Student: What is the target, and where is its site?

Tutor: It is a RelE/ParE family toxin from a type II toxin-antitoxin system of Sphingobacteriaceae. The site spans helices and neighboring strands, mixing hydrophobic and charged side chains. All structures and outcomes here are predicted by a model, not measured.

Student: The target sequence is: MKNYVLIFREKAIVDLEEIEFYYDQISAKITNQFFAELRDSLNIIEHEPYLFQVRYKQIKIAPMQKFPYGIHYKILNDKISILRVLHFKRFYKR

The starting antibody Fv, numbered sequentially along each chain, is: VH: QVQLVQSGAEVKKPGSSVKVSCKASGGSKFLFKNSWVRQAPGQGLEYLGWILPLKGETKYNEKFKGRVTITADKSTSTAYMELSSLRSEDTAVYYCARYLWGTDFNKIDLYWGQGTMVTVSS VL: DVVMTQSPLSLPVTLGQPASISCRSSQSLVDSDGDSDLYWFQQRPGQSPRRLIYKASNRYSGVPDRFSGSGSGTDFTLKISRVEAEDVGVYYCMQALTEIFTFGQGTKLEIK

The predicted pose of the binder on its target:
């Protein structure tokens, strides 16, 4: 049990495009750092998808370490669906 | 909308290598798969492989294992396909194609480059 | 590998008549969402492939409604209700279920 496929849902793609635009306004270096950590976080999720607790509605949240974002995902059959990538303040205020 | 522009035609000798580039305008630098497909004259389409730059992951058609290398430069939104040890049967139009990873809404929406003719002749 | 088999490979059609192209896969193309990961492309002479149908039966934007796709699982059909002169070209089915996509051999449609 280890051959999951990561699928980004449309809303997660939109979230990441917004984050990309946001950090690009500050510096390309910060944008690259965000996506490097995102890659590392996605690798953890792919290889240890049950590492993080269910937080709500069967959705797990993997917190990023250096950026105040959580990766919201669920496991469906052989797929790991990345549902959202949300700033912790945005998530709690919604 | 995404546009893919490929490098120009190449004429190569057997045994050499070719590296074709594919630059994207529009779309994310990070959330795509770049795929490569070729078409020999008068023949059908043949898939070579892909790269997903976000994860640094590649996958190659076993027919081409050891001869094809696909890379990407996220900063320039450019992908490259290198085919080594060229033979005359590698003469083909080489296409890049790109799609967003995660296809649950608009499904796979392949954008194709204009093609790069590679001719391998003595 | 998933083998995609098209028939016929050559399809001469009289203008204004229907055309039908079959595509069969060596294994089911149904994904975990219940959709069939089967795509149709048109390649006009001298051009890059052009998208027609996604997920077996859905037309891409800008594709004329005389094109329709049907089928599920392993057997699929592309139909053109009334063939027009601009429909000349080669039609490919493609499976996108596996990590390496595979194409049918192509069906050359020509006006007789």
């Amino acid at each position: 049990m280890k051959n999951y496929v990561l699928i980004f849902r449309e809303k997660a793609i939109v979230d990441l495009e917004e984050i990309e635009f946001y950090y690009d306004q500050i510096s390309a270096k910060i944008t690259n750092q965000f996506f490097a950590e995102l890659r590392d976080s996605l690798n953890i999720i792919e290889h240890e998808p049950y590492l993080f607790q269910v937080r709500y509605k069967q959705i797990k949240i993997a917190p990023m370490q250096k950026f105040p974002y959580g990766i919201h995902y669920k496991i469906l059959n052989d797929k790991i669906s990345i549902l959202r990538v949300l700033h912790f303040k945005r998530f709690y205020k919604r | 909308q995404v546009q893919l522009v490929q490098s120009g035609a190449e004429v190569k000798k057997p045994g050499s290598s070719v590296k074709v580039s594919c630059k994207a305008s529009g779309g994310s630098k990070f959330l795509f798969k770049n795929s490569w497909v070729r078409q020999a004259p008068g023949q059908g389409l043949e898939y070579l492989g892909w790269i997903l730059p976000l994860k640094g992951e590649t996958k190659y058609n076993e027919k081409f294992k050891g001869r094809v290398t696909i890379t990407a430069d996220k900063s320039t939104s450019t992908a490259y396909m290198e085919l080594s040890s060229l033979r005359s049967e590698d003469t083909a139009v080489y296409y890049c194609a790109r799609y967003l990873w995660g296809t649950d809404f608009n499904k796979i929406d392949l954008y194709w480059g204009q093609g790069t003719m590679v001719t391998v002749s003595s | 590998d998933v083998v995609m088999t098209q028939s016929p490979l050559s399809l001469p059609v009289t203008l204004g008549q229907p055309a039908s192209i079959s595509c069969r896969s060596s294994q089911s193309l149904v994904d975990s969402d219940g959709d069939s990961d089967l795509y149709w492309f048109q390649q006009r002479p001298g051009q890059s492939p052009r998208r027609l149908i996604y997920k077996a039966s859905n037309r891409y934007s800008g594709v004329p409604d005389r094109f329709s796709g049907s089928g599920s699982g392993t057997d699929f059909t592309l139909k053109i209700s009334r063939v027009e002169a601009e429909d000349v070209g080669v039609y490919y089915c493609m499976q996108a279920l596996t990590e390496i996509f595979t194409f049918g051999q192509g069906t050359k449609l020509e006006i007789k």

What does VH G102L+T103F do?

Tutor: It is computed to be unfavorable. VH Gly102 and Thr103 only graze the target around Phe8, and the variant cannot be placed reliably. There may be too little room for larger side chains.

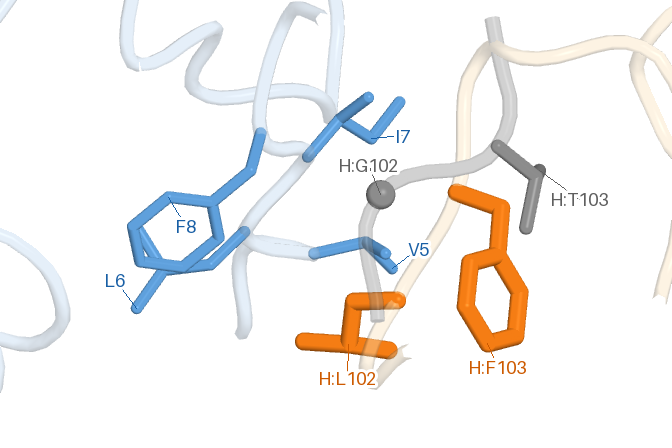
VH G102L+T103F near target Ile7 and Phe8, with old side chains gray, new ones orange and target residues blue. In every panel, a dashed line is a polar contact in that particular model; only those that persist from model to model count as bonds in the text.

Student: And VH S28K+W101Y?

Tutor: A weaker binder is expected. VH Ser28 hydrogen-bonds to target Glu20, while VH Trp101 rests against target Leu6 and Phe8. The new arrangement is uncertain, and this step cannot separate the changes.

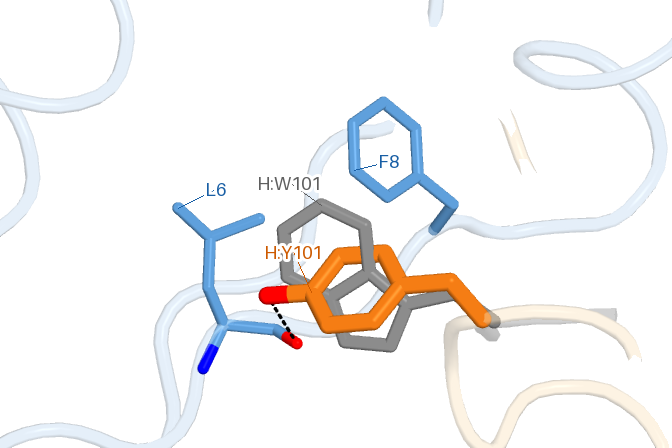
VH W101Y beside target Leu6 and Phe8.

Student: What about VH W101V + VL D33Y?

Tutor: Predicted binding is about the same. VH Val101 keeps target Phe8 but loses Leu6. VL Asp33 only brushes target Lys79, and tyrosine is similarly peripheral, near target Ile7, Arg9 and Ser81.

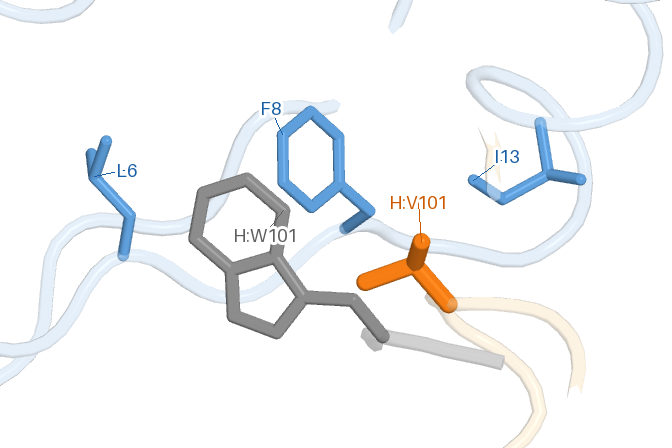
VH W101V with target Leu6, Phe8 and Ile13.

Student: How does VH L54I + VL S32F fare?

Tutor: It is computed to be neutral. VH Leu54 sits against target Phe35 and Leu38, which isoleucine hardly reaches. VL Phe32 trades serine's hydrogen bond to target Lys79 for packing against Asn77.

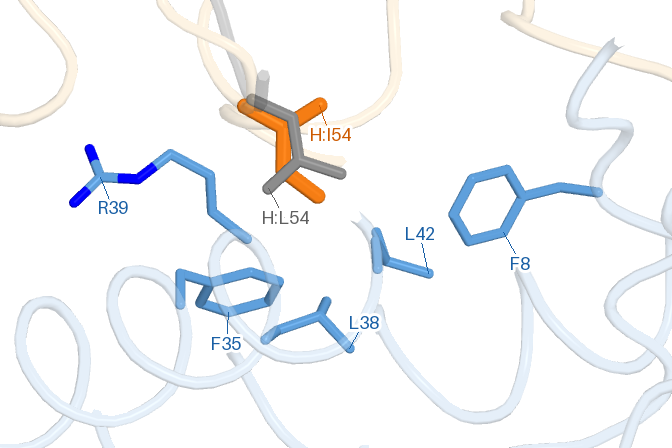
VH L54I near target Phe35, Leu38 and Arg39.

Student: And VH S28R+G102W?

Tutor: This step is computed to be unfavorable, with no dependable structure. It removes the serine bonded to target Glu20 and puts a bulky ring where glycine lies near target Phe8. Either could be responsible.

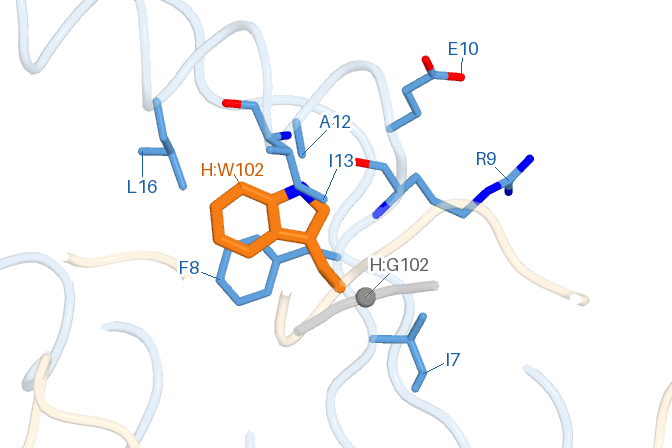
VH G102W, laid onto the earlier pose, near target Ile7, Phe8 and Ile13.

Student: What does VH W101Y do alone?

Tutor: Expected binding is essentially unchanged. Tyrosine keeps target Phe8 and gives up Leu6. That suggests the second step's loss involves VH S28K, alone or in combination.

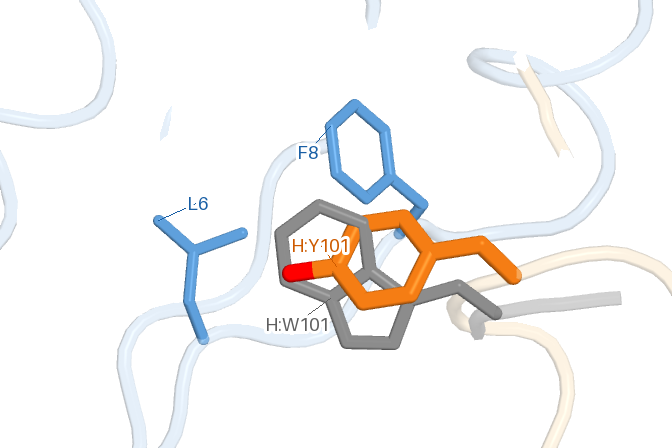
VH W101Y with target Leu6 and Phe8.

Student: What about VH K29N+T103L?

Tutor: It is expected to be a weaker binder. Neutral asparagine cannot retain VH Lys29's salt bridge to target Asp24, and leucine might crowd target Phe8. Without a trustworthy pose, both explanations are tentative.

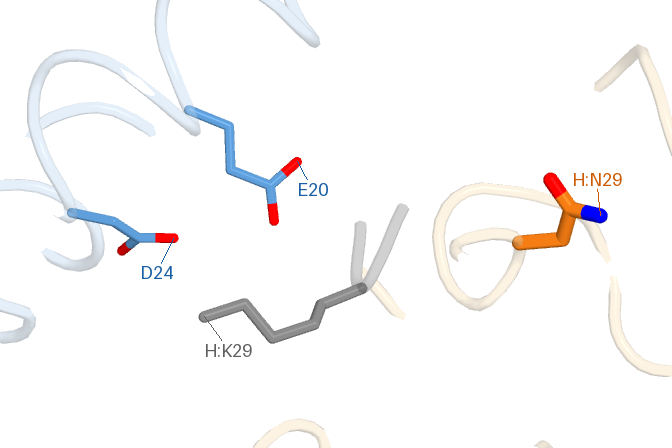
VH K29N, laid onto the earlier pose, with target Glu20 and Asp24.

Student: And VH L31V + VL S32D?

Tutor: The pair is computed to be unfavorable. VH Leu31 nestles against target Phe8 and Leu16, and VL Ser32 hydrogen-bonds to target Lys79. Valine may be too short, though the new contacts are unresolved.

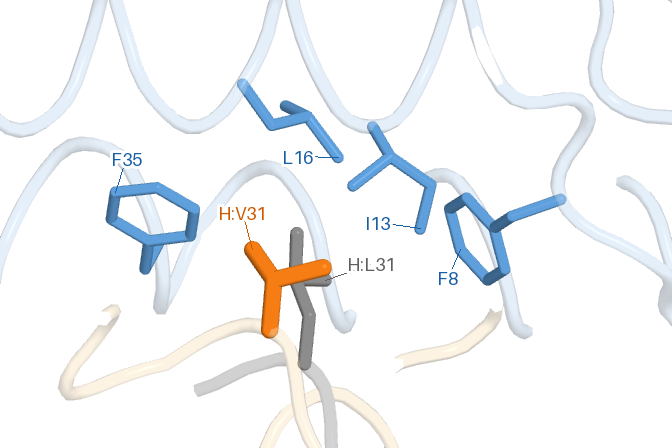
VH L31V among target Phe8, Ile13 and Leu16.

Student: How about VH S28K+L54Q?

Tutor: Weaker binding is expected, so the starting design remains the current lead. The serine bonded to target Glu20 goes, and polar glutamine may suit target Phe35 and Leu38 less than leucine does. No reliable placement emerges.

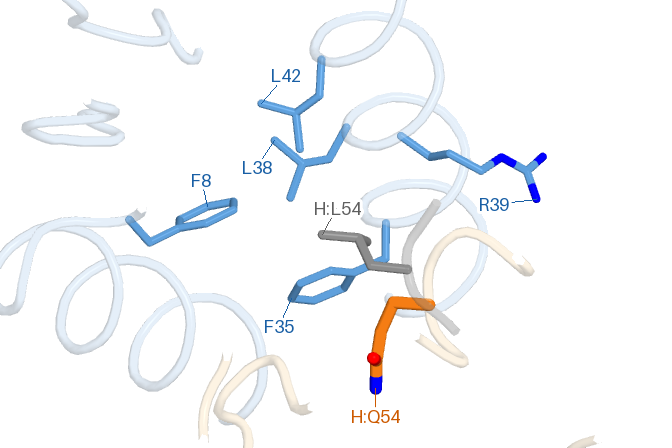
VH L54Q, laid onto the earlier pose, near target Phe35 and Leu38.

Student: What does VH K55Y+F105K do?

Tutor: It is computed to be favorable and becomes the current lead. VH Tyr55 exchanges lysine's salt bridge to target Glu46 for packing against Arg39. VH Lys105 loses phenylalanine's contact with target Glu10 and has no steady partner.

Elsewhere, VH Lys29, Phe30 and Leu100 gain target Glu20, Asn32 and Ile13, respectively, while VH Trp101 loses target Leu6 and VL Ser32 its hydrogen bond. An aromatic ring against arginine plausibly helps, but neither change is isolated.

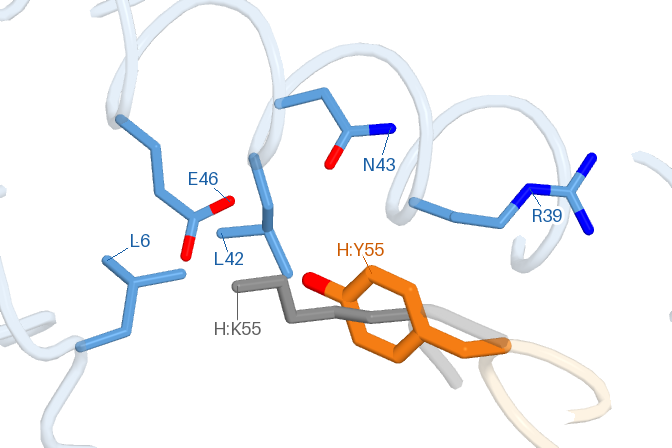
VH K55Y with target Arg39, Leu42 and Glu46.

Student: And VH S28Y+F30H on that lead?

Tutor: A far weaker binder is expected, with its pose unresolved. VH Phe30 lies against target Glu20, Thr31, Asn32 and Phe35. Smaller, more polar histidine may fill that space poorly, and serine's hydrogen bond goes too.

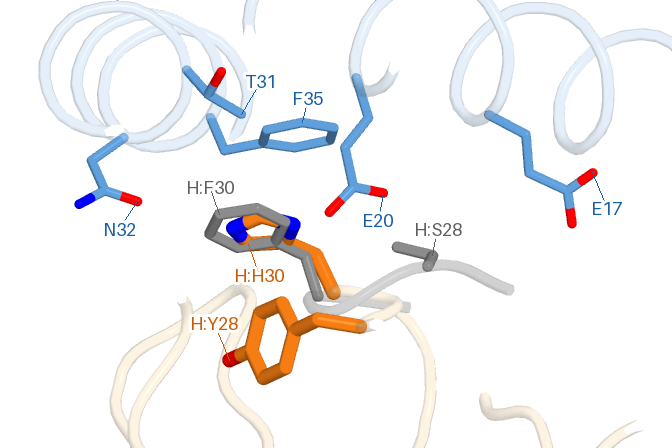
VH S28Y+F30H near target Glu20, Thr31, Asn32 and Phe35.

Student: What about VH S28K alone?

Tutor: It is computed to be unfavorable. Lysine packs against target Glu17 and forms a salt bridge there, replacing serine's hydrogen bond to Glu20. The short, well-placed bond seems worth more than a flexible charge pair.

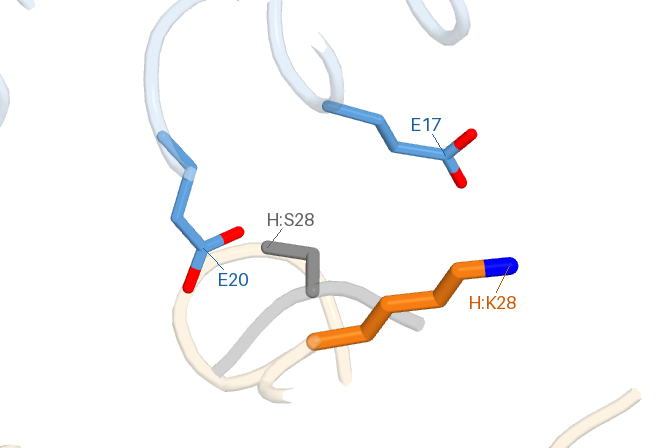
VH S28K with target Glu17 and Glu20.

Student: How does VH F30H+L54V fare?

Tutor: Predicted binding is much weaker, and the geometry is uncertain. Both changes shrink side chains touching target Phe35, with VH Leu54 also meeting target Arg39. Both large losses so far share F30H, which casts suspicion on it without isolating it.

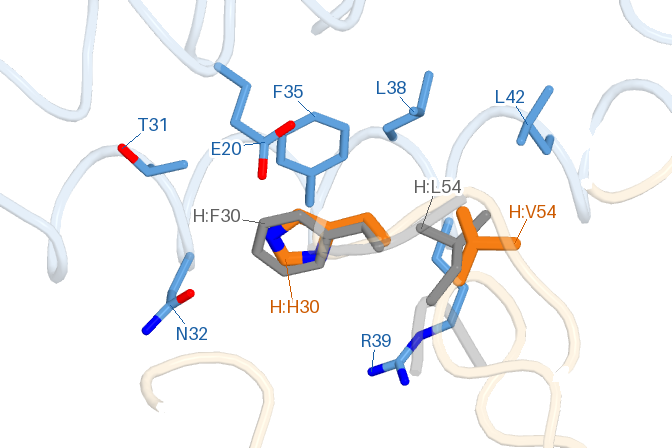
VH F30H+L54V around target Thr31, Phe35 and Arg39.

Student: And VH G56D?

Tutor: This is expected to be a far stronger binder, and it becomes the current lead. Glycine has no steady target contact, whereas VH Asp56 forms a salt bridge with target Arg39. The likely benefit is a new charge pair that sacrifices no existing contact.

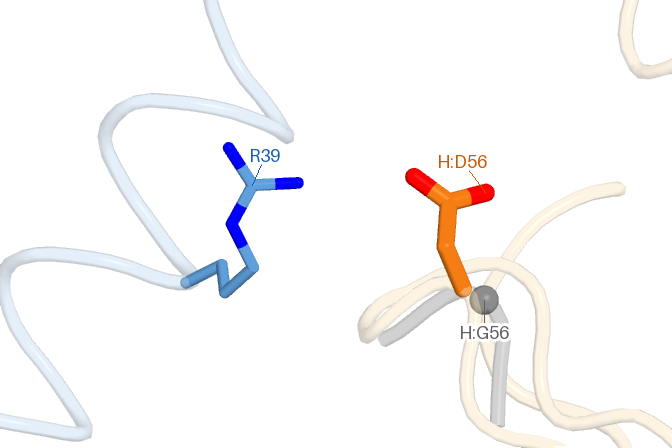
VH G56D with target Arg39.

Student: What about VH F32Y+W101I?

Tutor: The step is computed to be favorable, and both changes join the current lead. VH Ile101 keeps target Phe8 and adds Ile13, while neither residue at VH position 32 has a steady target contact. VH Leu31 also gains target Ile13, and VH Leu54 loses target Phe35 and Arg39. Isoleucine may fit this hydrophobic patch better, though tyrosine could contribute indirectly.

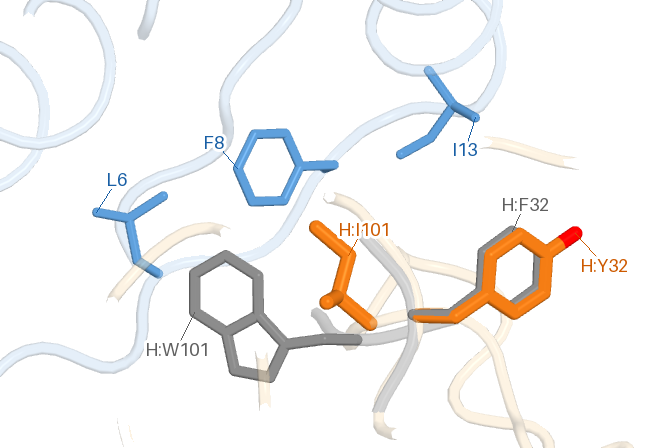
VH F32Y+W101I with target Leu6, Phe8 and Ile13.

Student: And VH Y55F?

Tutor: Computed binding stays level, so the current lead keeps tyrosine. Both rings lie against target Arg39 and Leu42, suggesting the hydroxyl matters little. VH Leu54 also gains a backbone hydrogen bond to target Arg39.

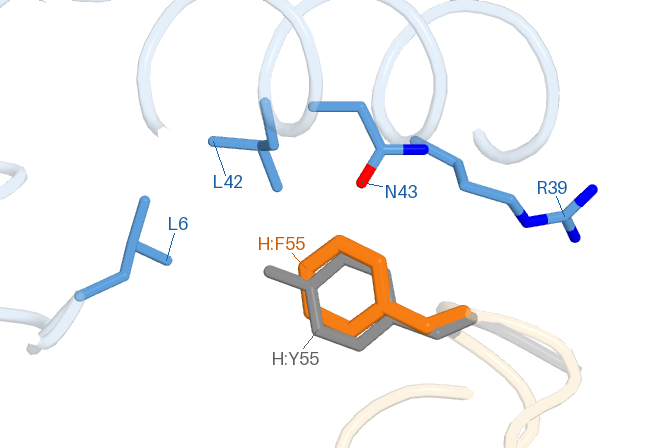
VH Y55F beside target Arg39 and Leu42.

Student: What does VH Y55Q+D56Y do?

Tutor: It is computed to be strongly unfavorable. VH Gln55 merely skims the target where the ring had packed, and VH Tyr56 replaces the salt bridge to target Arg39 with a hydrogen bond and packing. Other contacts shift: VH Gly102's backbone bond moves from target Phe8 to Glu10, and VH Lys29 loses its bridge to target Glu20. Arg39 seems better served by a ring and an acid together.

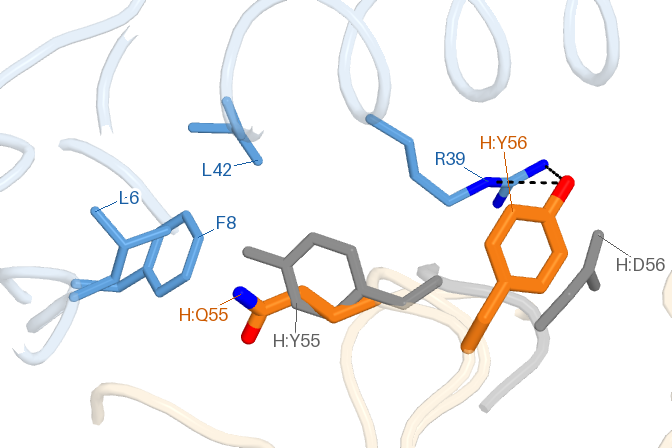
VH Y55Q+D56Y near target Phe8, Arg39 and Leu42.

Student: Which design ranks highest overall?

Tutor: The one carrying VH F32Y+K55Y+G56D+W101I+F105K, which has a confidently modelled interface and is expected to bind far more strongly than the start: VH: QVQLVQSGAEVKKPGSSVKVSCKASGGSKFLYKNSWVRQAPGQGLEYLGWILPLYDETKYNEKFKGRVTITADKSTSTAYMELSSLRSEDTAVYYCARYLIGTDKNKIDLYWGQGTMVTVSS VL: DVVMTQSPLSLPVTLGQPASISCRSSQSLVDSDGDSDLYWFQQRPGQSPRRLIYKASNRYSGVPDRFSGSGSGTDFTLKISRVEAEDVGVYYCMQALTEIFTFGQGTKLEIK

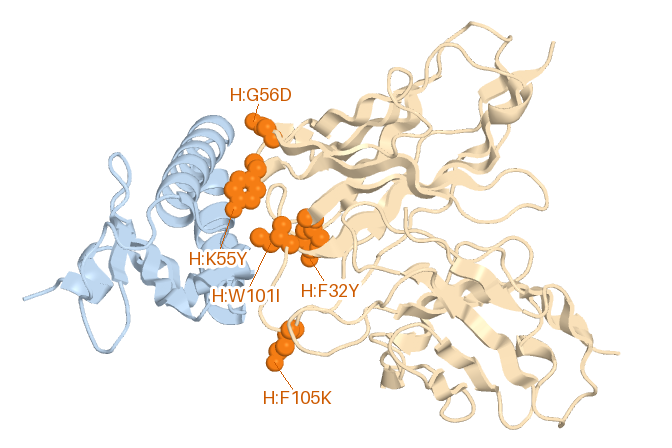
The final complex, with the target pale blue, the binder pale orange and side chains differing from the start as orange spheres.

Student: What does this target want from a binder?

Tutor: The predictions favor an acid at VH 56 for target Arg39, beside an aromatic ring at VH 55 covering target Arg39 and Leu42. In CDR-H1, they favor keeping VH Ser28 and Lys29 for the target's acidic Glu20 and Asp24, VH Phe30 against target Phe35, and VH Leu31 against target Ile13 and Leu16. Much of that evidence comes from paired changes.

In CDR-H3, VH 101 accepts several hydrophobic side chains against target Phe8, with isoleucine in the best design. VH Gly102 and Asp104 bond backbone to backbone with that same Phe8, while VH Asp104 and VL Asp33 form salt bridges with target Arg9 and Lys79, respectively.

The predictions disfavor variants that enlarge VH Ser28, Gly102 or Thr103, shrink VH Phe30 or Leu31, or give up the ring and acid at VH 55 and 56.